Researcher: The target is a YcxB-like domain-containing protein from the Chryseobacterium group: MEYYFLFLATIFCLYVIYRKATEKNLTMIKSKYLQDKNREIITKYFEKNNFERYRSASNILIYNEENDFSLNPNYQTSRIILLDKDFIYMAVIKENFRLNIPVLTKHIFLKRDLKKLLN

The starting design is a 64-residue minibinder: QDKEEARRIYKRAKALLLEAVEDDEELQKIAKKKLKEIFKKYPGDEGEVAFEIAVLAYELFKNQ

The predicted pose of the binder on its target:
């Protein structure tokens, strides 16, 4: 029984190391739409999910998720979206990400959600 | 990762950033200075260049 949990913990640790090594690369998502439609869909997605304090500049979209834990700002994450025709480049970062634990599940879920909307 | 693809992506990221700040002379100065620092840190057309440019855009706009 305890070897089962050790195995799962090892897999999780390997995933964390993988994320830290690869967090400094943008994730590409191919869309069936073009730039203006992609902007509309992504903007509606973040607004529907109650993201706050976004920055938008033509084809650079920035959405902040406010930390639900007011005591620890290190859990605050930002989503950065670059629009290039039918390609979407995304990153999810934490405040002070260079010295912080890498973003794990929020990156995966954003990628999944955008693929569903744009593929 | 293909160096040519990485170069295309960061060139597009750079163009988007400069377009986004083209109407603000102070932000243009800051963006160009920081872009020089990024390219100095990553001279080999690495995938990190495009990511660092995206982070620069975030840092410039979160204070506006």
């Amino acid at each position: 029984m305890e070897y089962y949990f050790l195995f799962l913990a090892t897999i999780f640790c390997l995933y964390v190391i993988y994320r830290k090594a690869t967090e400094k690369n943008l994730t590409m998502i191919k869309s069936k739409y073009l730039q203006d439609k992609n902007r509309e869909i992504i903007t509606k997605y973040f607004e529907k999910n109650n993201f706050e304090r976004y920055r938008s500049a033509s084809n650079i979209l920035i959405y902040n998720e406010e930390n639900d834990f007011s005591l620890n700002p290190n859990y605050q994450t930002s989503r950065i979206i670059l629009l290039d025709k039918d390609f979407i480049y995304m990153a999810v970062i934490k405040e002070n990400f260079r010295l912080n634990i890498p973003v794990l599940t929020k990156h995966i879920f954003l990628k999944r959600d955008l693929k569903k909307l744009l593929n | 990762q293909d160096k040519e693809e990485a170069r295309r992506i960061y060139k597009r990221a750079k163009a988007l950033l400069l377009e986004a700040v083209e109407d603000d002379e102070e932000l243009q100065k800051i963006a160009k200075k920081k872009l020089k620092e990024i390219f100095k840190k990553y001279p080999g057309d690495e995938g990190e260049v495009a990511f660092e440019i995206a982070v620069l855009a975030y840092e410039l706009f979160k204070n506006q």

How does it sit?

Modeller: Its first and third helices lie against the target's strands and adjoining loops. On helix 1, I9 meets target Y89, R12 forms a salt bridge with target D84, and L16 touches target N59 and I60. Helix 3 presents A50, F51, Y58 and F61 to a largely hydrophobic surface that includes target L26, I62, I80 and I93. All structures and binding changes here are computed, not measured.

Researcher: How would A50R change the binder's engagement with the target?

Modeller: It greatly weakens predicted engagement. Binder A50, on helix 3, rests against target L26, and with arginine no reliable pose emerges. A long, charged side chain probably cannot fit where a methyl group meets a leucine.

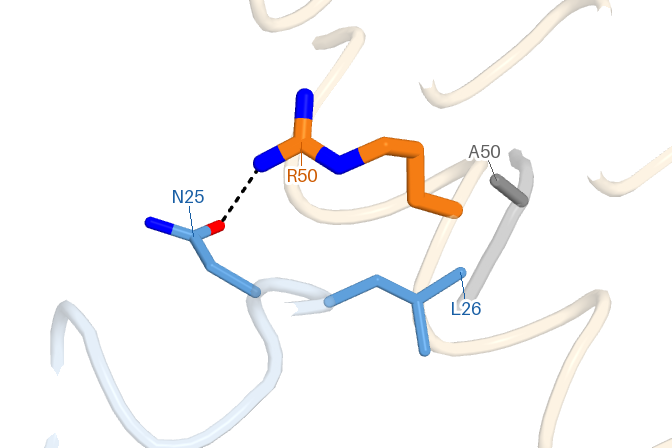
A50R beside target N25 and L26, with the old side chain gray, the new one orange and target residues blue. The close-ups each come from a single predicted structure, whose polar contacts are dashed; the description keeps to bonds found in a majority of the models.

Researcher: Is E5R harmful or helpful?

Modeller: Helpful, by prediction, so it becomes the running best. Either side chain at this helix 1 position only grazes target M28. Elsewhere, binder I9 gains target L26 and R12 gains target Y89, while L16 loses target N59 and I60. No direct contact explains the improvement.

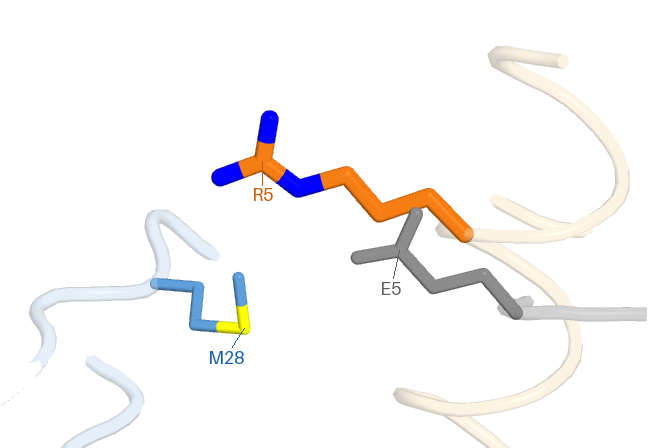
E5R near target M28.

Researcher: Tell me what Y58F does to affinity for the target.

Modeller: It lowers predicted affinity sharply. Binder Y58 lies against target I62, S78, I80 and I93 and hydrogen-bonds to target E95. Phenylalanine leaves no dependable pose. Only the hydroxyl is removed, which suggests that this polar group helps anchor the ring.

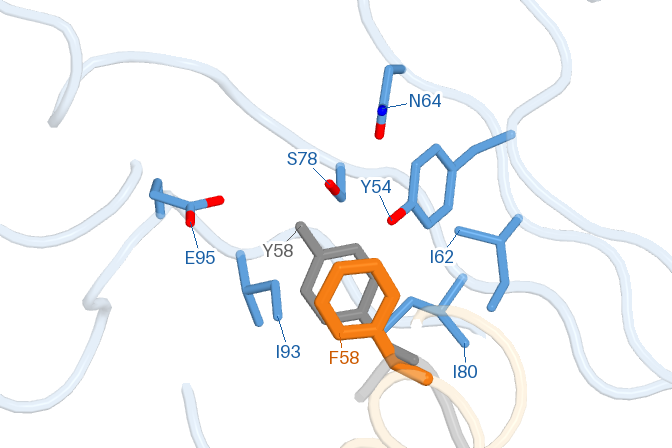
Y58F among target I62, S78, I80, I93 and E95.

Researcher: How would E19Y+A50L change engagement?

Modeller: The modelled engagement is far weaker, with no convincing pose. Binder E19 on helix 1 only brushes target N59, while A50 sits against target L26. Crowding at position 50 would fit the arginine result, but the mutations cannot be separated.

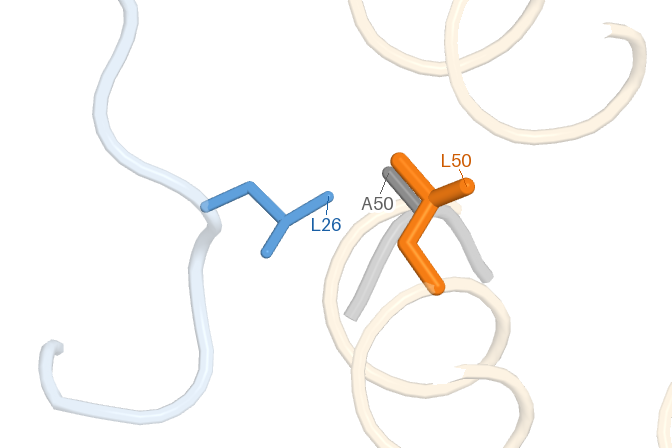
A50L beside target L26.

Researcher: Is R8F+F51Y harmful or helpful?

Modeller: Helpful, the prediction says, and both join E5R in the running best. Binder R8 has no lasting target contact, whereas F8 reaches the hydrophobic side chain of target M28. Y51 keeps the phenylalanine's contacts with target K24, N25, A91 and I93. Binder L16 also gains target Y89, though E52 loses its salt bridge to target R98. Either mutation could be responsible.

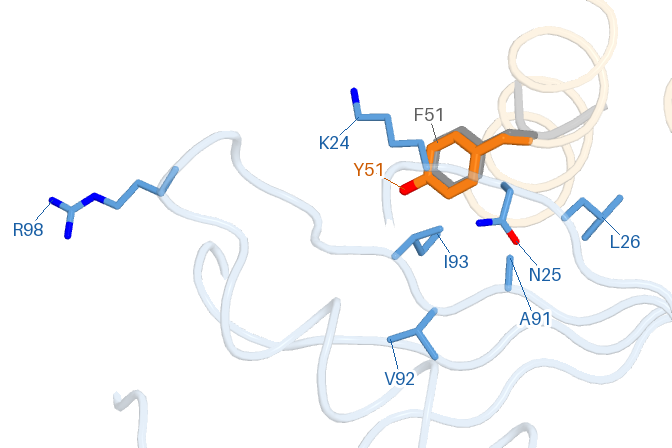
F51Y among target K24, N25, A91 and I93.

Researcher: What does E22K do to affinity?

Modeller: It raises predicted affinity and is carried forward. Neither residue at this binder loop position steadily touches the target. Binder L16 gains a backbone hydrogen bond to target N59, while F8 eases away from target M28. Any benefit is presumably indirect, perhaps through charge or loop shape.

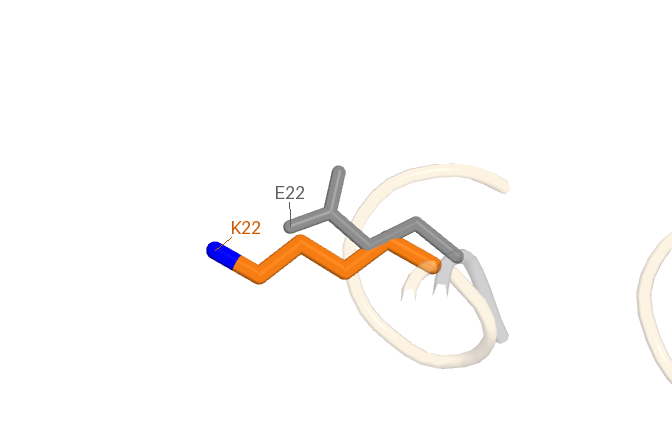
E22K, with no target residue close enough to draw.

Researcher: How would K62A change engagement?

Modeller: It weakens it in the model, so the running best stands. Binder K62, near the end of helix 3, touches target Y54 and forms a salt bridge with target E95. Alanine touches target Y54 and I62 but cannot pair with a charge. Losing that bridge is a likely cost, along with binder Y58's hydrogen bond to target S78.

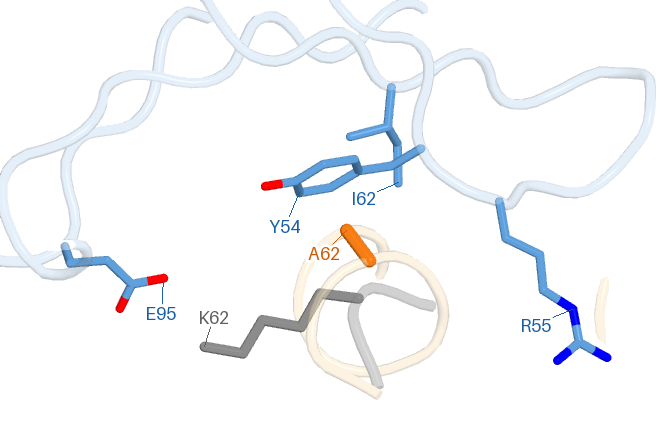
K62A near target Y54, I62 and E95.

Researcher: Is Y58F+F61L harmful or helpful?

Modeller: Very harmful, as predicted: the binder finds no trustworthy pose. In the running best, Y58 hydrogen-bonds to target S78 and E95, and F61 covers target S56 and I62. Y58F alone already unsettles the pose, so this says little about the leucine.

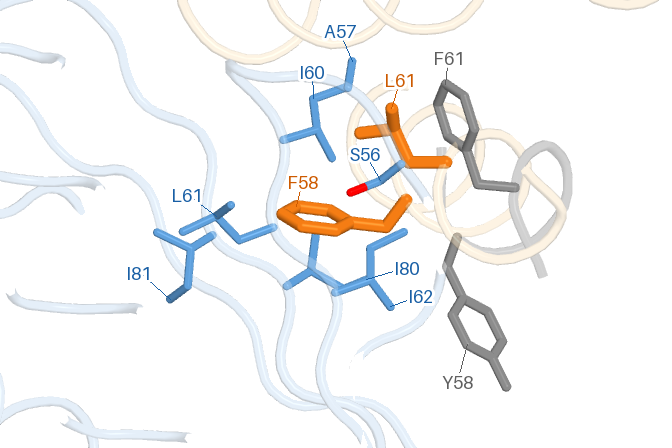
Y58F+F61L laid onto the earlier design's pose, near target S56, I60, I62 and I80.

Researcher: Tell me what F61D does to affinity.

Modeller: Expected affinity falls steeply, and the model cannot place the binder with confidence. Aspartate replaces the ring lying on target S56 and I62 with a short, charged group, probably a poor partner for an isoleucine.

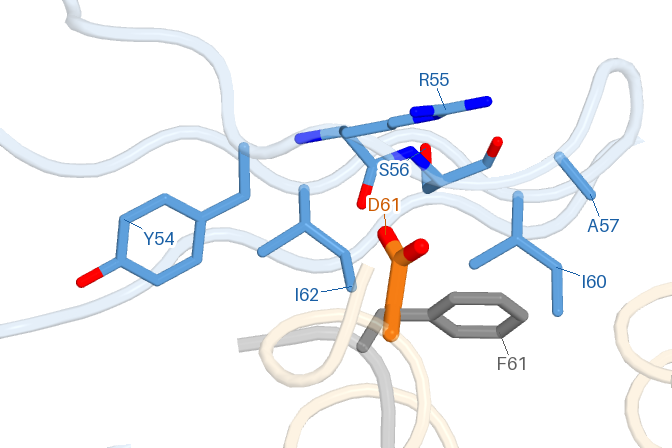
F61D laid onto the earlier design's pose, near target S56, I60 and I62.

Researcher: How would F61L alone change engagement?

Modeller: It greatly weakens computed engagement. Leucine keeps target I62 and trades target S56 for R55 and I60, while binder Y58 loses its hydrogen bond to target S78. Hydrophobicity alone seems insufficient here, and the broad, flat ring may also keep its neighbour positioned.

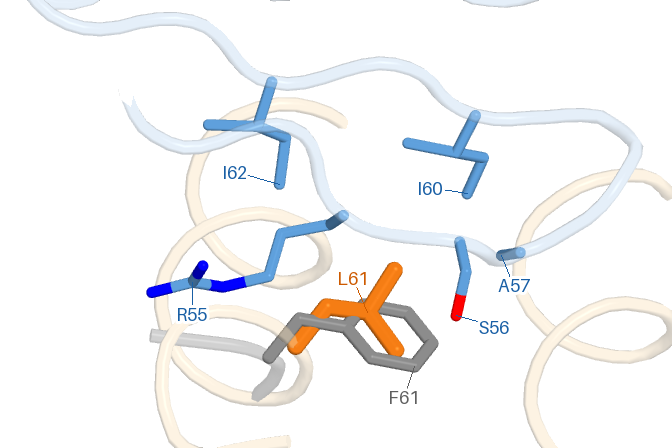
F61L among target R55, S56, I60 and I62.

Researcher: Is Y58H harmful or helpful?

Modeller: Strongly harmful, going by the prediction. Histidine keeps the hydrogen bonds to target S78 and E95 and still touches target I80 and I93, but loses target Y54 and I62. Taken with Y58F, this suggests the site needs both tyrosine's larger ring and its polar tip.

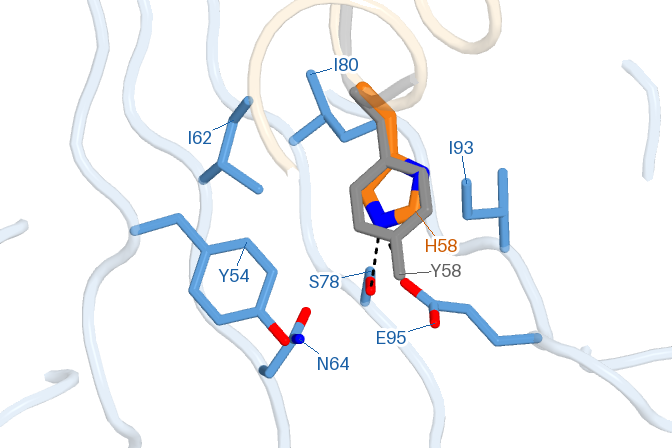
Y58H among target Y54, I62, S78, I80, I93 and E95.

Researcher: What does A20T do to affinity?

Modeller: It lowers predicted affinity by a large margin. Binder A20 on helix 1 sits against target I60, and threonine yields no reliable pose. Its branched, partly polar side chain may be too bulky there, and it also favors helices less than alanine does.

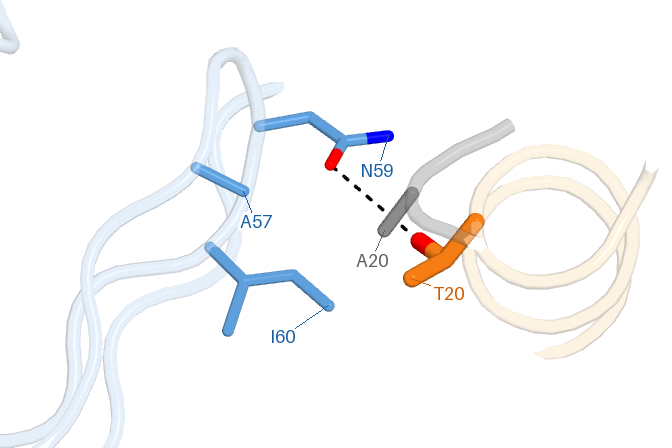
A20T near target A57, N59 and I60.

Researcher: How would L16Y change engagement?

Modeller: Modelled engagement weakens drastically, with no settled pose. Binder L16 nestles among target N59, L82, L83, D84 and Y89, and its backbone hydrogen-bonds to that asparagine. A longer, rigid tyrosine probably overfills a space that suits leucine.

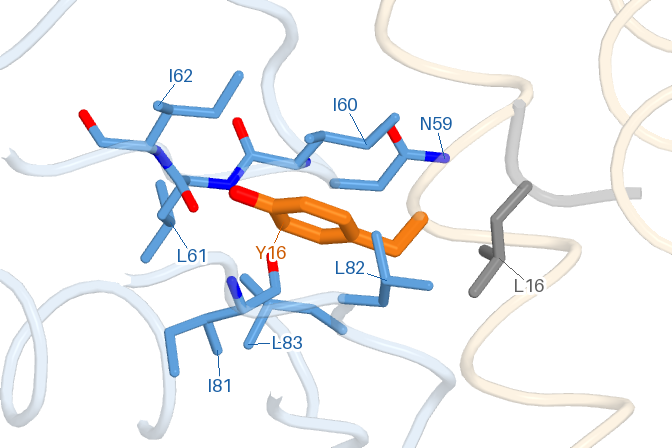
L16Y laid onto the earlier design's pose, near target N59, I60, L82 and L83.

Researcher: Is K41E+F61L harmful or helpful?

Modeller: It is predicted to be very harmful. Binder K41 on helix 2 lies near the like-charged target K24. Glutamate removes that pairing but makes no steady contact. Binder L61 touches target I60 and I62, with a backbone hydrogen bond to target R55. F61L is costly alone, so all we learn is that K41E does not rescue it.

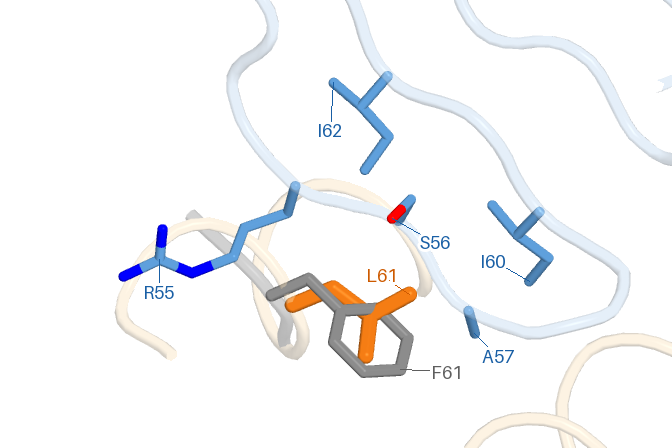
F61L in the K41E+F61L candidate, near target R55, S56, I60 and I62.

Researcher: Tell me what A54I does to affinity.

Modeller: It lowers computed affinity substantially. Binder A54 on helix 3 just skims target L26 and I80. Isoleucine presses on them and reaches target L82, but binder A50 loses target L26 and F61 loses target I62. The added bulk may lever the helix out of position, costing more than the new contacts give.

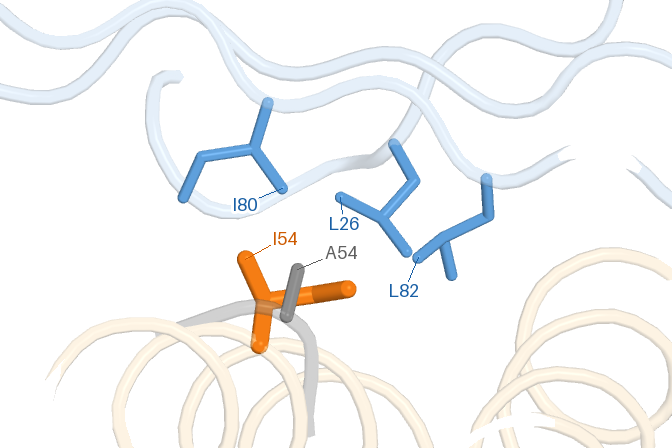
A54I among target L26, I80 and L82.

Researcher: How would K11E+F39E change engagement?

Modeller: It weakens predicted engagement severely. Neither position, on binder helices 1 and 2, holds a target contact before or after. Yet binder E52 loses a salt bridge to target K24, and Y58 its hydrogen bond to target S78. The added negative charge or lost phenylalanine might disturb the binder's fold, but the contacts do not settle the cause.

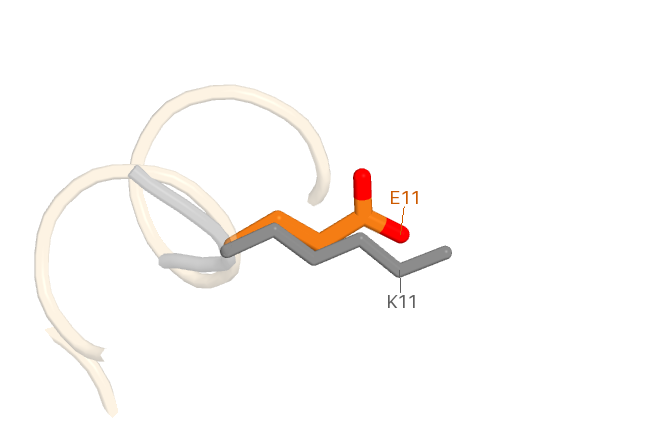
K11E, with no target residue close enough to draw.

Researcher: Is F8E harmful or helpful?

Modeller: Markedly harmful in the prediction. Binder F8 only lightly touches target M28 and Y89, and glutamate makes no lasting contact. Binder L16 also lets go of target N59 and Y89. The ring may help seat helix 1 more than its faint contacts imply, or negative charge may be unwelcome here.

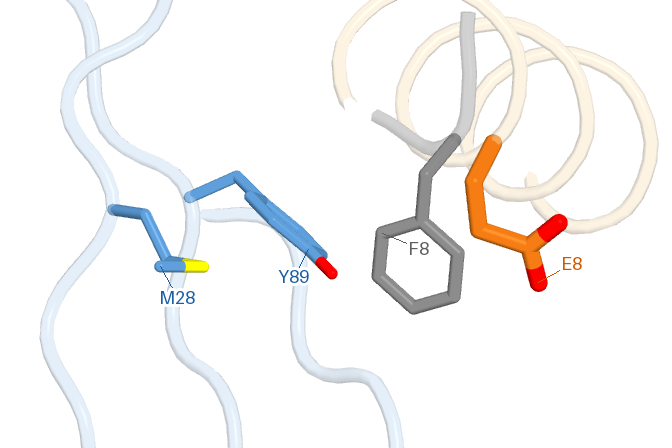
F8E near target M28 and Y89.

Researcher: Which design comes out best overall?

Modeller: The one carrying E5R+R8F+E22K+F51Y. It is predicted to bind far better than the start, with a confidently modelled interface.

Its sequence is: QDKERARFIYKRAKALLLEAVKDDEELQKIAKKKLKEIFKKYPGDEGEVAYEIAVLAYELFKNQ

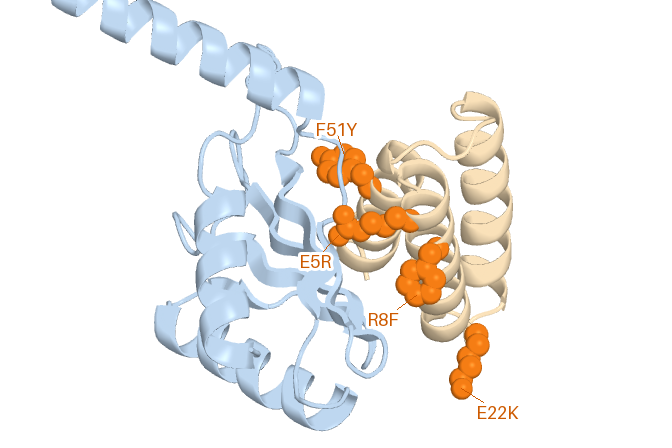
The final complex, with the target pale blue, the binder pale orange and the side chains that differ from the start as orange spheres.

Researcher: So what does this target want from a binder?

Modeller: On helix 3, the predictions favor tyrosine at 58, combining hydrophobic packing with hydrogen bonds to target S78 and E95. They favor phenylalanine at 61 over target I62, and lysine at 62 paired with target E95. Position 51 accommodates an aromatic ring against target A91 and I93.

On helix 1, they favor leucine at 16 beside target L82 and Y89, and phenylalanine over glutamate at 8. Binder I9 and the salt bridge from R12 to target D84 persist, though neither is varied. Positive rather than negative charge is preferred at binder positions 5 and 22, for reasons the contacts leave open.

Binder positions 20, 50 and 54 do best as alanine, probably because the helices lie close to target I60, L26 and I80. The predictions argue against enlarging those residues or L16, trimming the rings at 58 and 61, and putting acidic residues at 8, at 61, or at 11 and 39 together.